Side-chain edits in a minibinder against V-type ATP synthase subunit F

The binder covers a largely hydrophobic surface of V-type ATP synthase subunit F, formed by a helix near the N-terminus, neighbouring strands and loops, and helices toward the C-terminus. All structures and effects on binding described here come from computation, and none has been measured.

Target sequence: MIVLGNRDFATGMLLAGVKKSFVFENRENAVEVLREIPRDEFIIANASVINSVPELEQFSNVVSIPDEVEDFGKIDDLQHIIKSVVGIELEV

Starting binder sequence: SILEEMSAEELAKMAVFLVRLIQEEDDISEEIKKKIALLAARLIIIPIEKEPKNFIKIVKKVKEDPELEKRREKVIKKIKKILEENN

Structure prediction before any mutation:
Amino acid sequence: MIVLGNRDFATGMLLAGVKKSFVFENRENAVEVLREIPRDEFIIANASVINSVPELEQFSNVVSIPDEVEDFGKIDDLQHIIKSVVGIELEV
Amino acid sequence: SILEEMSAEELAKMAVFLVRLIQEEDDISEEIKKKIALLAARLIIIPIEKEPKNFIKIVKKVKEDPELEKRREKVIKKIKKILEENN
Repeated sequence: MIVLGNRDFATGMLLAGVKKSFVFENRENAVEVLREIPRDEFIIANASVINSVPELEQFSNVVSIPDEVEDFGKIDDLQHIIKSVVGIELEV
Repeated sequence: SILEEMSAEELAKMAVFLVRLIQEEDDISEEIKKKIALLAARLIIIPIEKEPKNFIKIVKKVKEDPELEKRREKVIKKIKKILEENN
């Protein structure tokens, strides 16, 4: 799993435990990072980064993350998992 | 939404668990990993936009707590079970 994202997102994912999280600087640097990456690798990238790096179309497992919190409002199918995990953390 | 009612510490704990699940568990389908990744990203972006320095401090605290590490393993097993039952 690899993150290629804006500074805040990539830094947050790195701190949360992602082993390979890269801050997007420009297309040229991103292409250099991607050169060594298998084409079936699980890649998480901001929508703005995907738009800036057309080479990501060569990868089969790219997940687009909205750049803004407000754009996440349509992602509700895992809310039951959130409730279960929060319940476990709040026990004891 | 429930995510907006959660504290920065609760969001950080959940994000750490979800990232660990995606990276360490081989028996989760790629489709489900994508959904979990979107959720983890949401849990990280919310507190970073509000209080970026506080979020960094909280995540470091969560990662260093040995009791939370034990609870993470239990939570990961339960998440895997829920995902299998909903499949």

The binder has 87 residues in four helices. Each variant is built on the best design so far and compared with it. Edited positions always belong to the binder.

The first variant is Glu49→Phe/Val59→Pro. Glu49 touches target Val69 near the like charges of Glu68 and Glu70, and Val59 touches Leu15. The pair ranks far worse, with no reliable binding arrangement. Proline probably disrupts the third helix, masking any benefit of removing the charge.

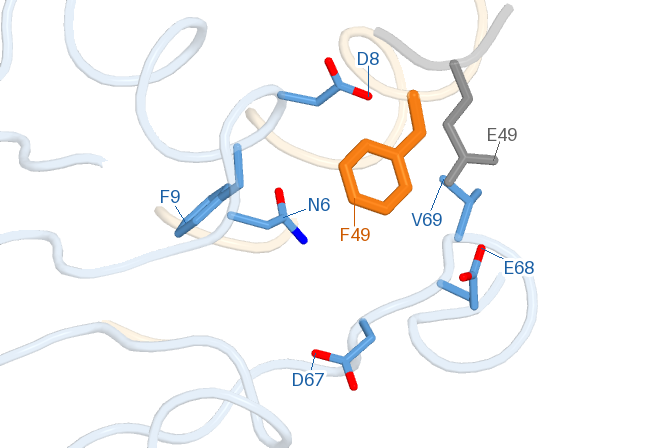
Glu49→Phe near target Asp67, Glu68 and Val69, with the old side chain gray, the new one orange and target residues blue. Only one of the repeated predictions is pictured each time, with dashes for its possible hydrogen bonds; the text goes by what most predictions agree on, which may be fewer bonds.

In Phe17→Asn/Ile44→Lys, the original residues meet target Glu89 and Gly12/Met13, respectively. The modelled interaction gets much weaker, and the binder's placement is uncertain. Both edits make a hydrophobic side chain polar, and lysine may be costly against the nonpolar target helix.

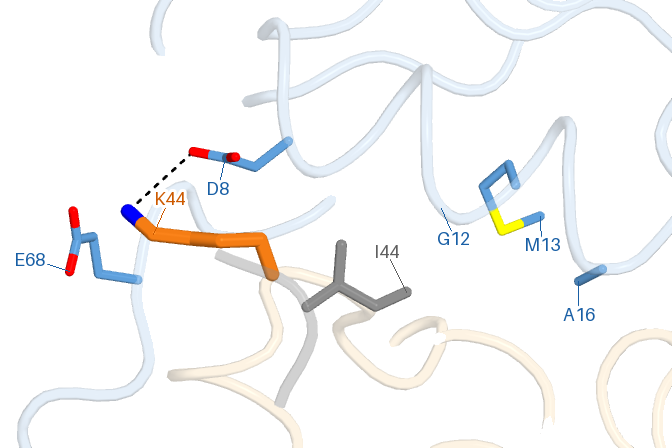
Ile44→Lys beside target Gly12, Met13 and Ala16.

Ala41→Leu enlarges a second-helix residue that sits against target Phe9, Ile65 and Phe72. It comes out behind in the prediction, without a dependable structure. Leucine suits these neighbours chemically, so lack of room is the likelier problem.

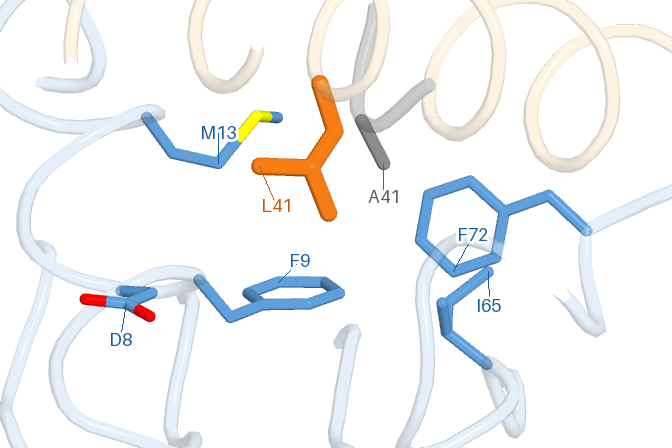
Ala41→Leu among target Phe9, Ile65 and Phe72.

Lys35→Val/Leu39→Ala shortens a lysine that forms a salt bridge with target Asp77 and touches Leu78, and a leucine that meets Ile82. The variant ranks much worse and cannot be docked with confidence. Losing the charge pair, the hydrophobic contact or both could be responsible.

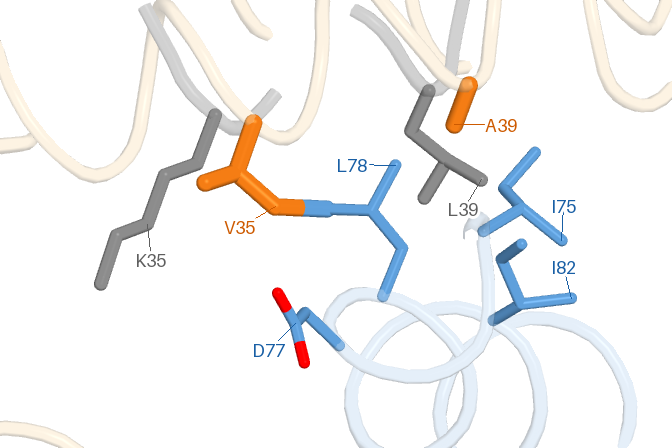
Lys35→Val/Leu39→Ala near target Asp77, Leu78 and Ile82.

Val16→Tyr/Arg42→His alters the residues facing target Ala16 and Phe72, respectively. The modelled interaction weakens, and the complex is poorly defined. Tyrosine may crowd Ala16, or histidine may cover Phe72 less well than the long arginine.

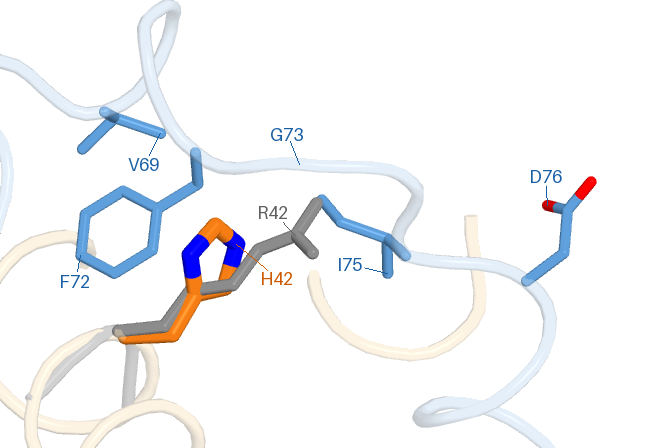
Arg42→His near target Val69, Phe72 and Ile75.

In Glu30→Asp/Leu39→Lys, Glu30 starts with a hydrogen bond to target Asn61, and Leu39 rests on Ile82. This variant ranks worse, with no trustworthy placement. Aspartate may fall short of Asn61, while lysine brings a charge to a hydrophobic patch.

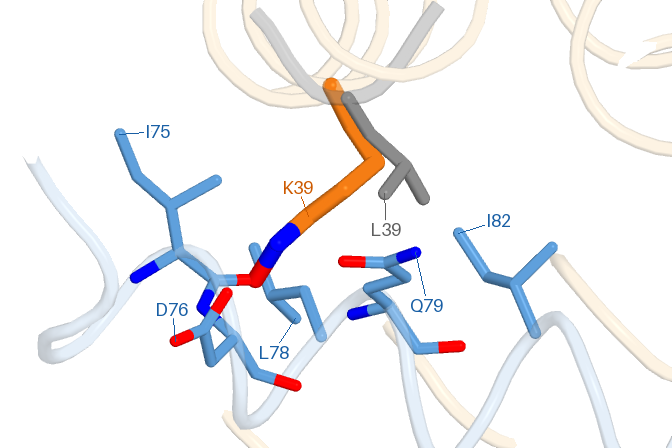
Leu39→Lys near target Leu78, Gln79 and Ile82.

Lys34→Phe replaces a side chain lying along target Phe42 and Val63. It falls far behind in the prediction, and the binding mode is unresolved. A flexible chain with a solvent-friendly tip may fit here where a rigid ring cannot.

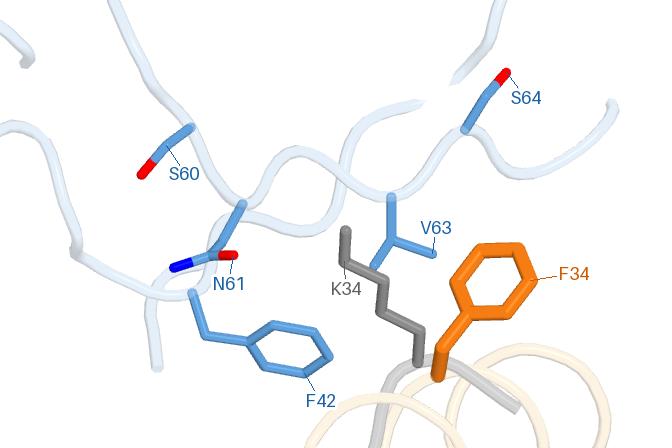
Lys34→Phe beside target Phe42, Asn61 and Val63.

Leu38→Ile/Ile48→Val changes a leucine touching target Val63, Ile65 and Ile75 and an isoleucine touching Asp8. The pair ranks worse and yields no reliable complex. Both edits preserve hydrophobicity, so side-chain shape or reach presumably matters at one or both sites.

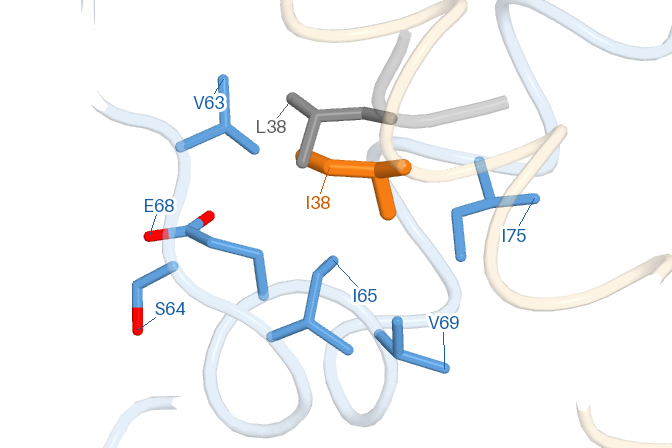
Leu38→Ile near target Val63, Ile65 and Ile75.

Leu39→Ile/Ala41→Lys involves the contacts with target Ile82 and with the Phe9, Ile65 and Phe72 cluster. The modelled interaction is much weaker, and the binder's position is in doubt. Lysine is the likelier cause, since it adds both length and charge where leucine was already disfavoured.

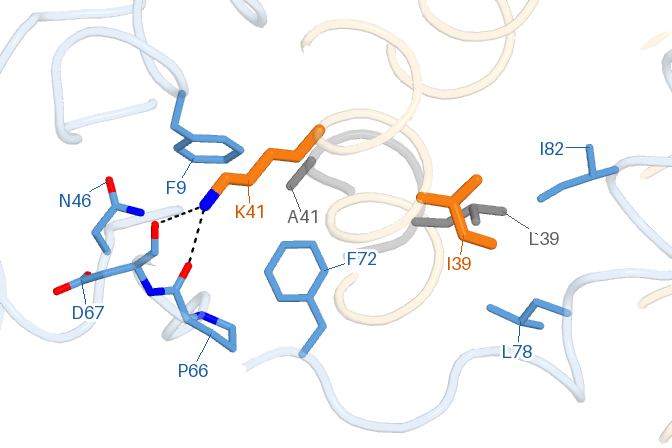
Leu39→Ile/Ala41→Lys near target Phe9, Phe72, Leu78 and Ile82.

Val19→Phe/Val75→Trp enlarges two valines, the first against target Ala16, Gly17 and Val18, the second only grazing Val85, Ile88 and Glu89. The variant ranks far worse, without a credible arrangement. The rings may crowd the interface or the binder's own core.

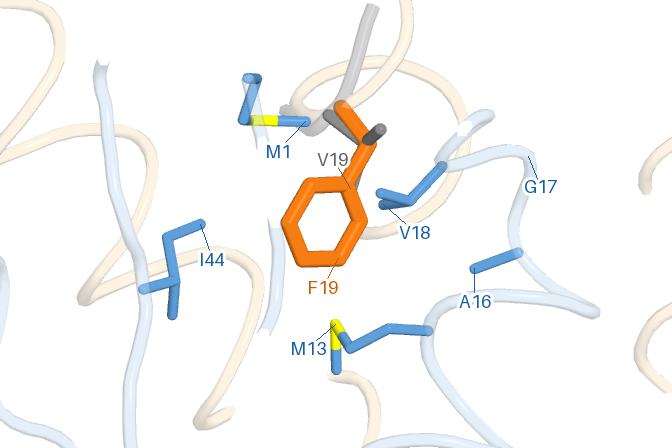
Val19→Phe beside target Ala16, Gly17 and Val18.

Leu39→Trp/Ala41→Arg again changes the residues facing target Ile82 and the cluster around Phe9. It comes out far behind in the prediction, with no settled placement. This is consistent with tight space at position 41, although tryptophan may also contribute.

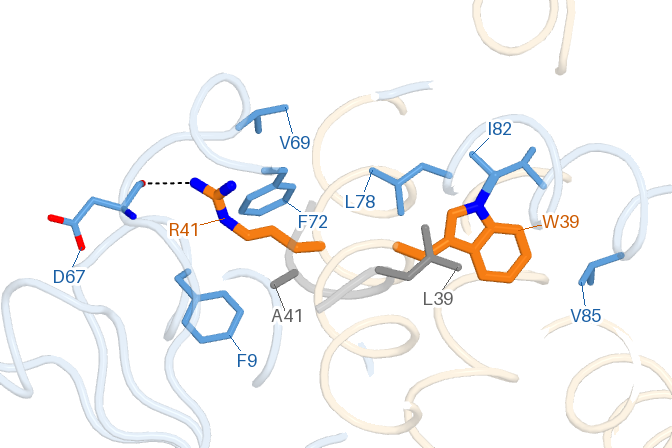
Leu39→Trp/Ala41→Arg near target Phe9, Phe72 and Ile82.

Ile44→Ala/Glu49→Asp trims the side chains touching target Gly12/Met13 and Val69, respectively. The modelled interaction gets weaker, and the structure is uncertain. Alanine probably leaves the target helix less covered, while aspartate keeps a negative charge near the target's glutamates.

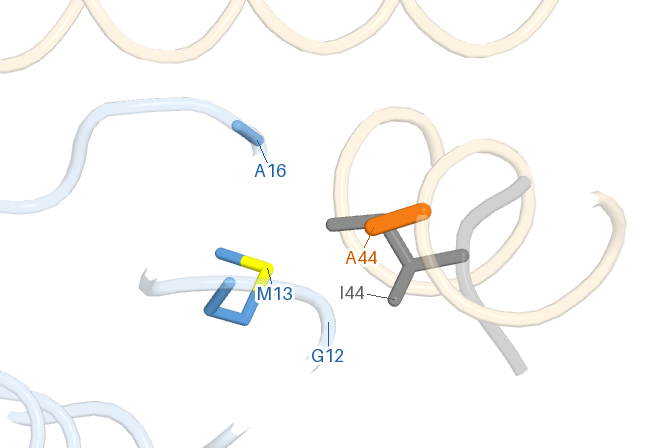
Ile44→Ala opposite target Gly12, Met13 and Ala16.

Arg42→Tyr replaces the arginine that lies against target Phe72. It ranks better and becomes the best design so far. Tyr42 retains Phe72 and also reaches Val69, Leu78 and Ile82, while binder Met14 shifts from target Val86 to Glu89. A large, uncharged ring appears to bridge this hydrophobic patch better than arginine.

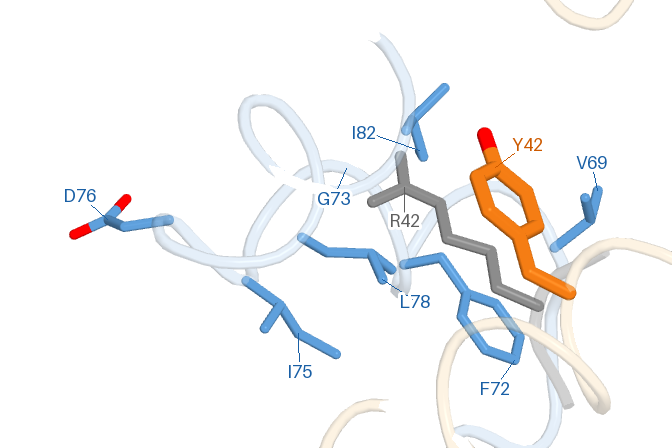
Arg42→Tyr among target Val69, Phe72, Leu78 and Ile82.

Met14→Leu/Tyr42→Thr changes a methionine touching target Val85 and Glu89, along with the tyrosine spanning that patch. The pair comes out behind in the prediction. Leu14 meets Val85 and Val86, and Thr42 keeps only Phe72. Lost reach at position 42 is a likely cause, though Leu14 is not tested alone.

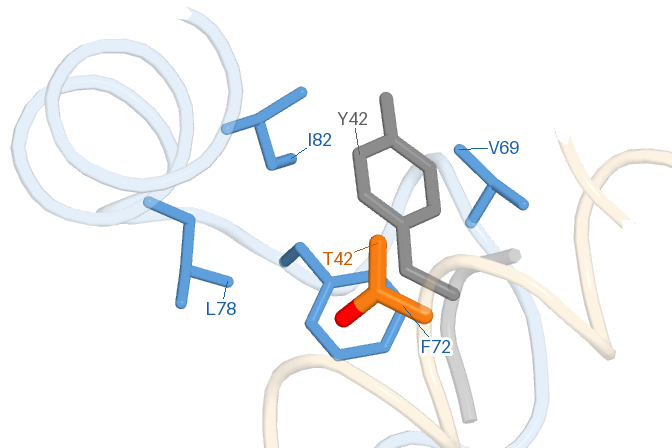
Tyr42→Thr near target Val69, Phe72, Leu78 and Ile82.

Tyr42→His puts a different ring in place of the one touching target Val69, Phe72, Leu78 and Ile82. The modelled interaction becomes much weaker. His42 meets Phe72 and Ile75 but loses the rest. Aromaticity alone seems insufficient, as histidine is smaller and more polar than tyrosine.

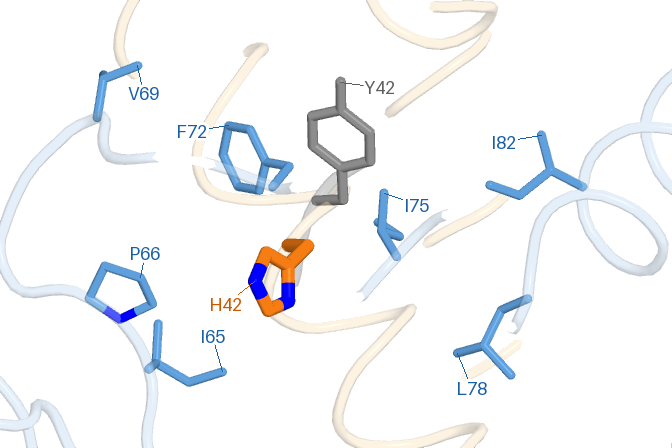
Tyr42→His near target Phe72, Ile75, Leu78 and Ile82.

Lys33→Asp/Ile46→Leu edits second-helix residues that touch target Phe42 and Val69, respectively. The variant ranks far better, and both edits are carried forward with Tyr42. Each new residue keeps the same partner; elsewhere, binder Leu3 gains target Val86 and binder Ile45 loses Val69. These small shifts do not explain the gain. Leucine's stronger helix preference or the charge reversal might help, but neither is isolated.

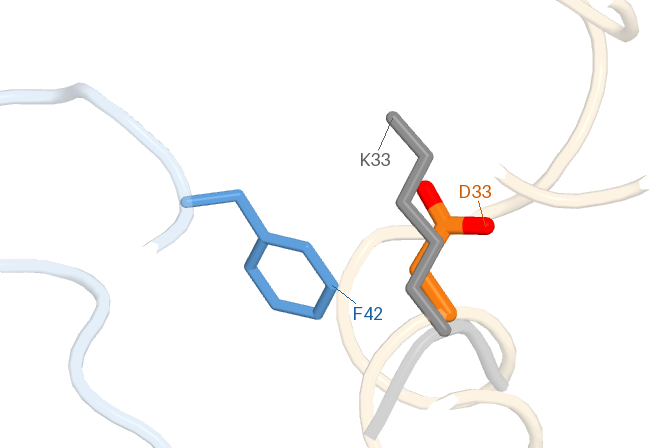
Lys33→Asp beside target Phe42.

In Ile44→Leu/Ile79→Phe, Ile44 starts against target Gly12, Met13 and Ala16, and Ile79 against Val85. This pair falls far behind in the prediction. Leu44 loses Ala16, Phe79 adds Ile88, and the salt bridge from binder Arg71 to target Glu89 disappears. Altered shape at position 44 or extra bulk in the fourth helix may disturb the fit.

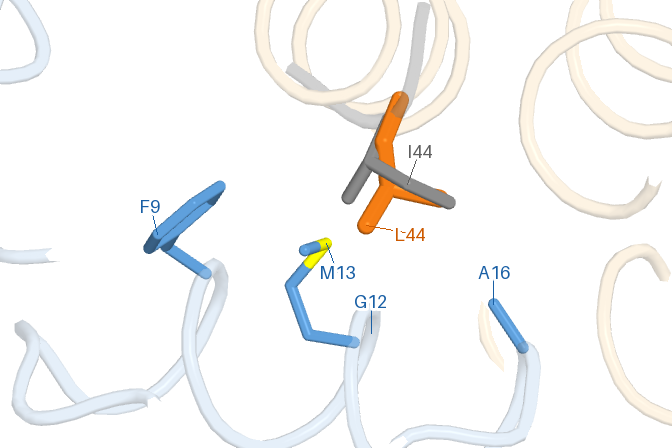
Ile44→Leu near target Gly12, Met13 and Ala16.

Ile36→Lys changes a second-helix residue with no persistent target contact. It ranks much worse. Lys36 also stays off the target, but binder Glu30 loses its hydrogen bond to target Asn61, and binder Lys34 leaves target Phe42. Ile36 may support the binder's fold and so hold this end of the helix in place.

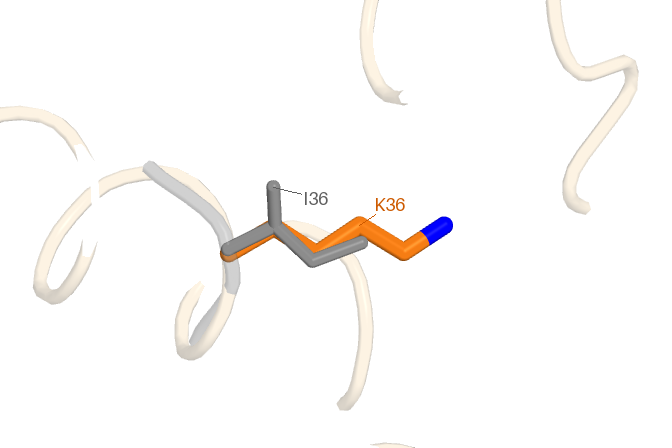
Ile36→Lys, with no target residue close enough to be drawn.

The best design overall is Lys33→Asp/Arg42→Tyr/Ile46→Leu. It ranks far better than the start, and its interface is predicted with confidence.

Final binder sequence: SILEEMSAEELAKMAVFLVRLIQEEDDISEEIDKKIALLAAYLIILPIEKEPKNFIKIVKKVKEDPELEKRREKVIKKIKKILEENN

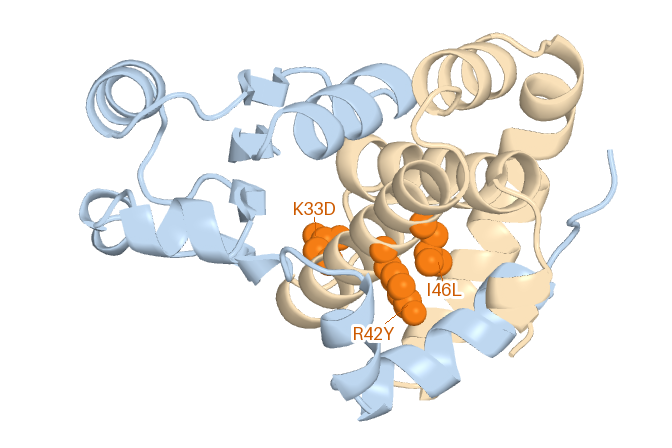
The final complex, with the target pale blue, the binder pale orange and the side chains that differ from the start as orange spheres.

The predictions favor a closely fitted, mostly hydrophobic second helix. Binder position 42 does best with tyrosine, which lies against target Phe72 and Ile82 in the final model, whereas position 41 favors the small alanine against Phe9 and Ile65. Position 34 prefers lysine to phenylalanine beside target Phe42, and Ile36 appears to give support from behind. Asp33 and Leu46 are favored as a pair.

With evidence only from paired edits, the predictions also favor keeping binder Ile44 on target Gly12, Met13 and Ala16, Leu38 on Val63, and Leu39 on Leu78, Ile81 and Ile82. The same holds for the compact Val19, Val59 and Ile79 in the flanking helices. Polar links from binder Gln23, Glu30 and Arg71 to the target's Gly17/Lys19 backbone, Asn61 and Glu89 complete the modelled interface. The changes to avoid are bulk at position 41, a short or small polar side chain at 42, a charge at 36 and, probably, charges at the hydrophobic contacts or proline within a helix.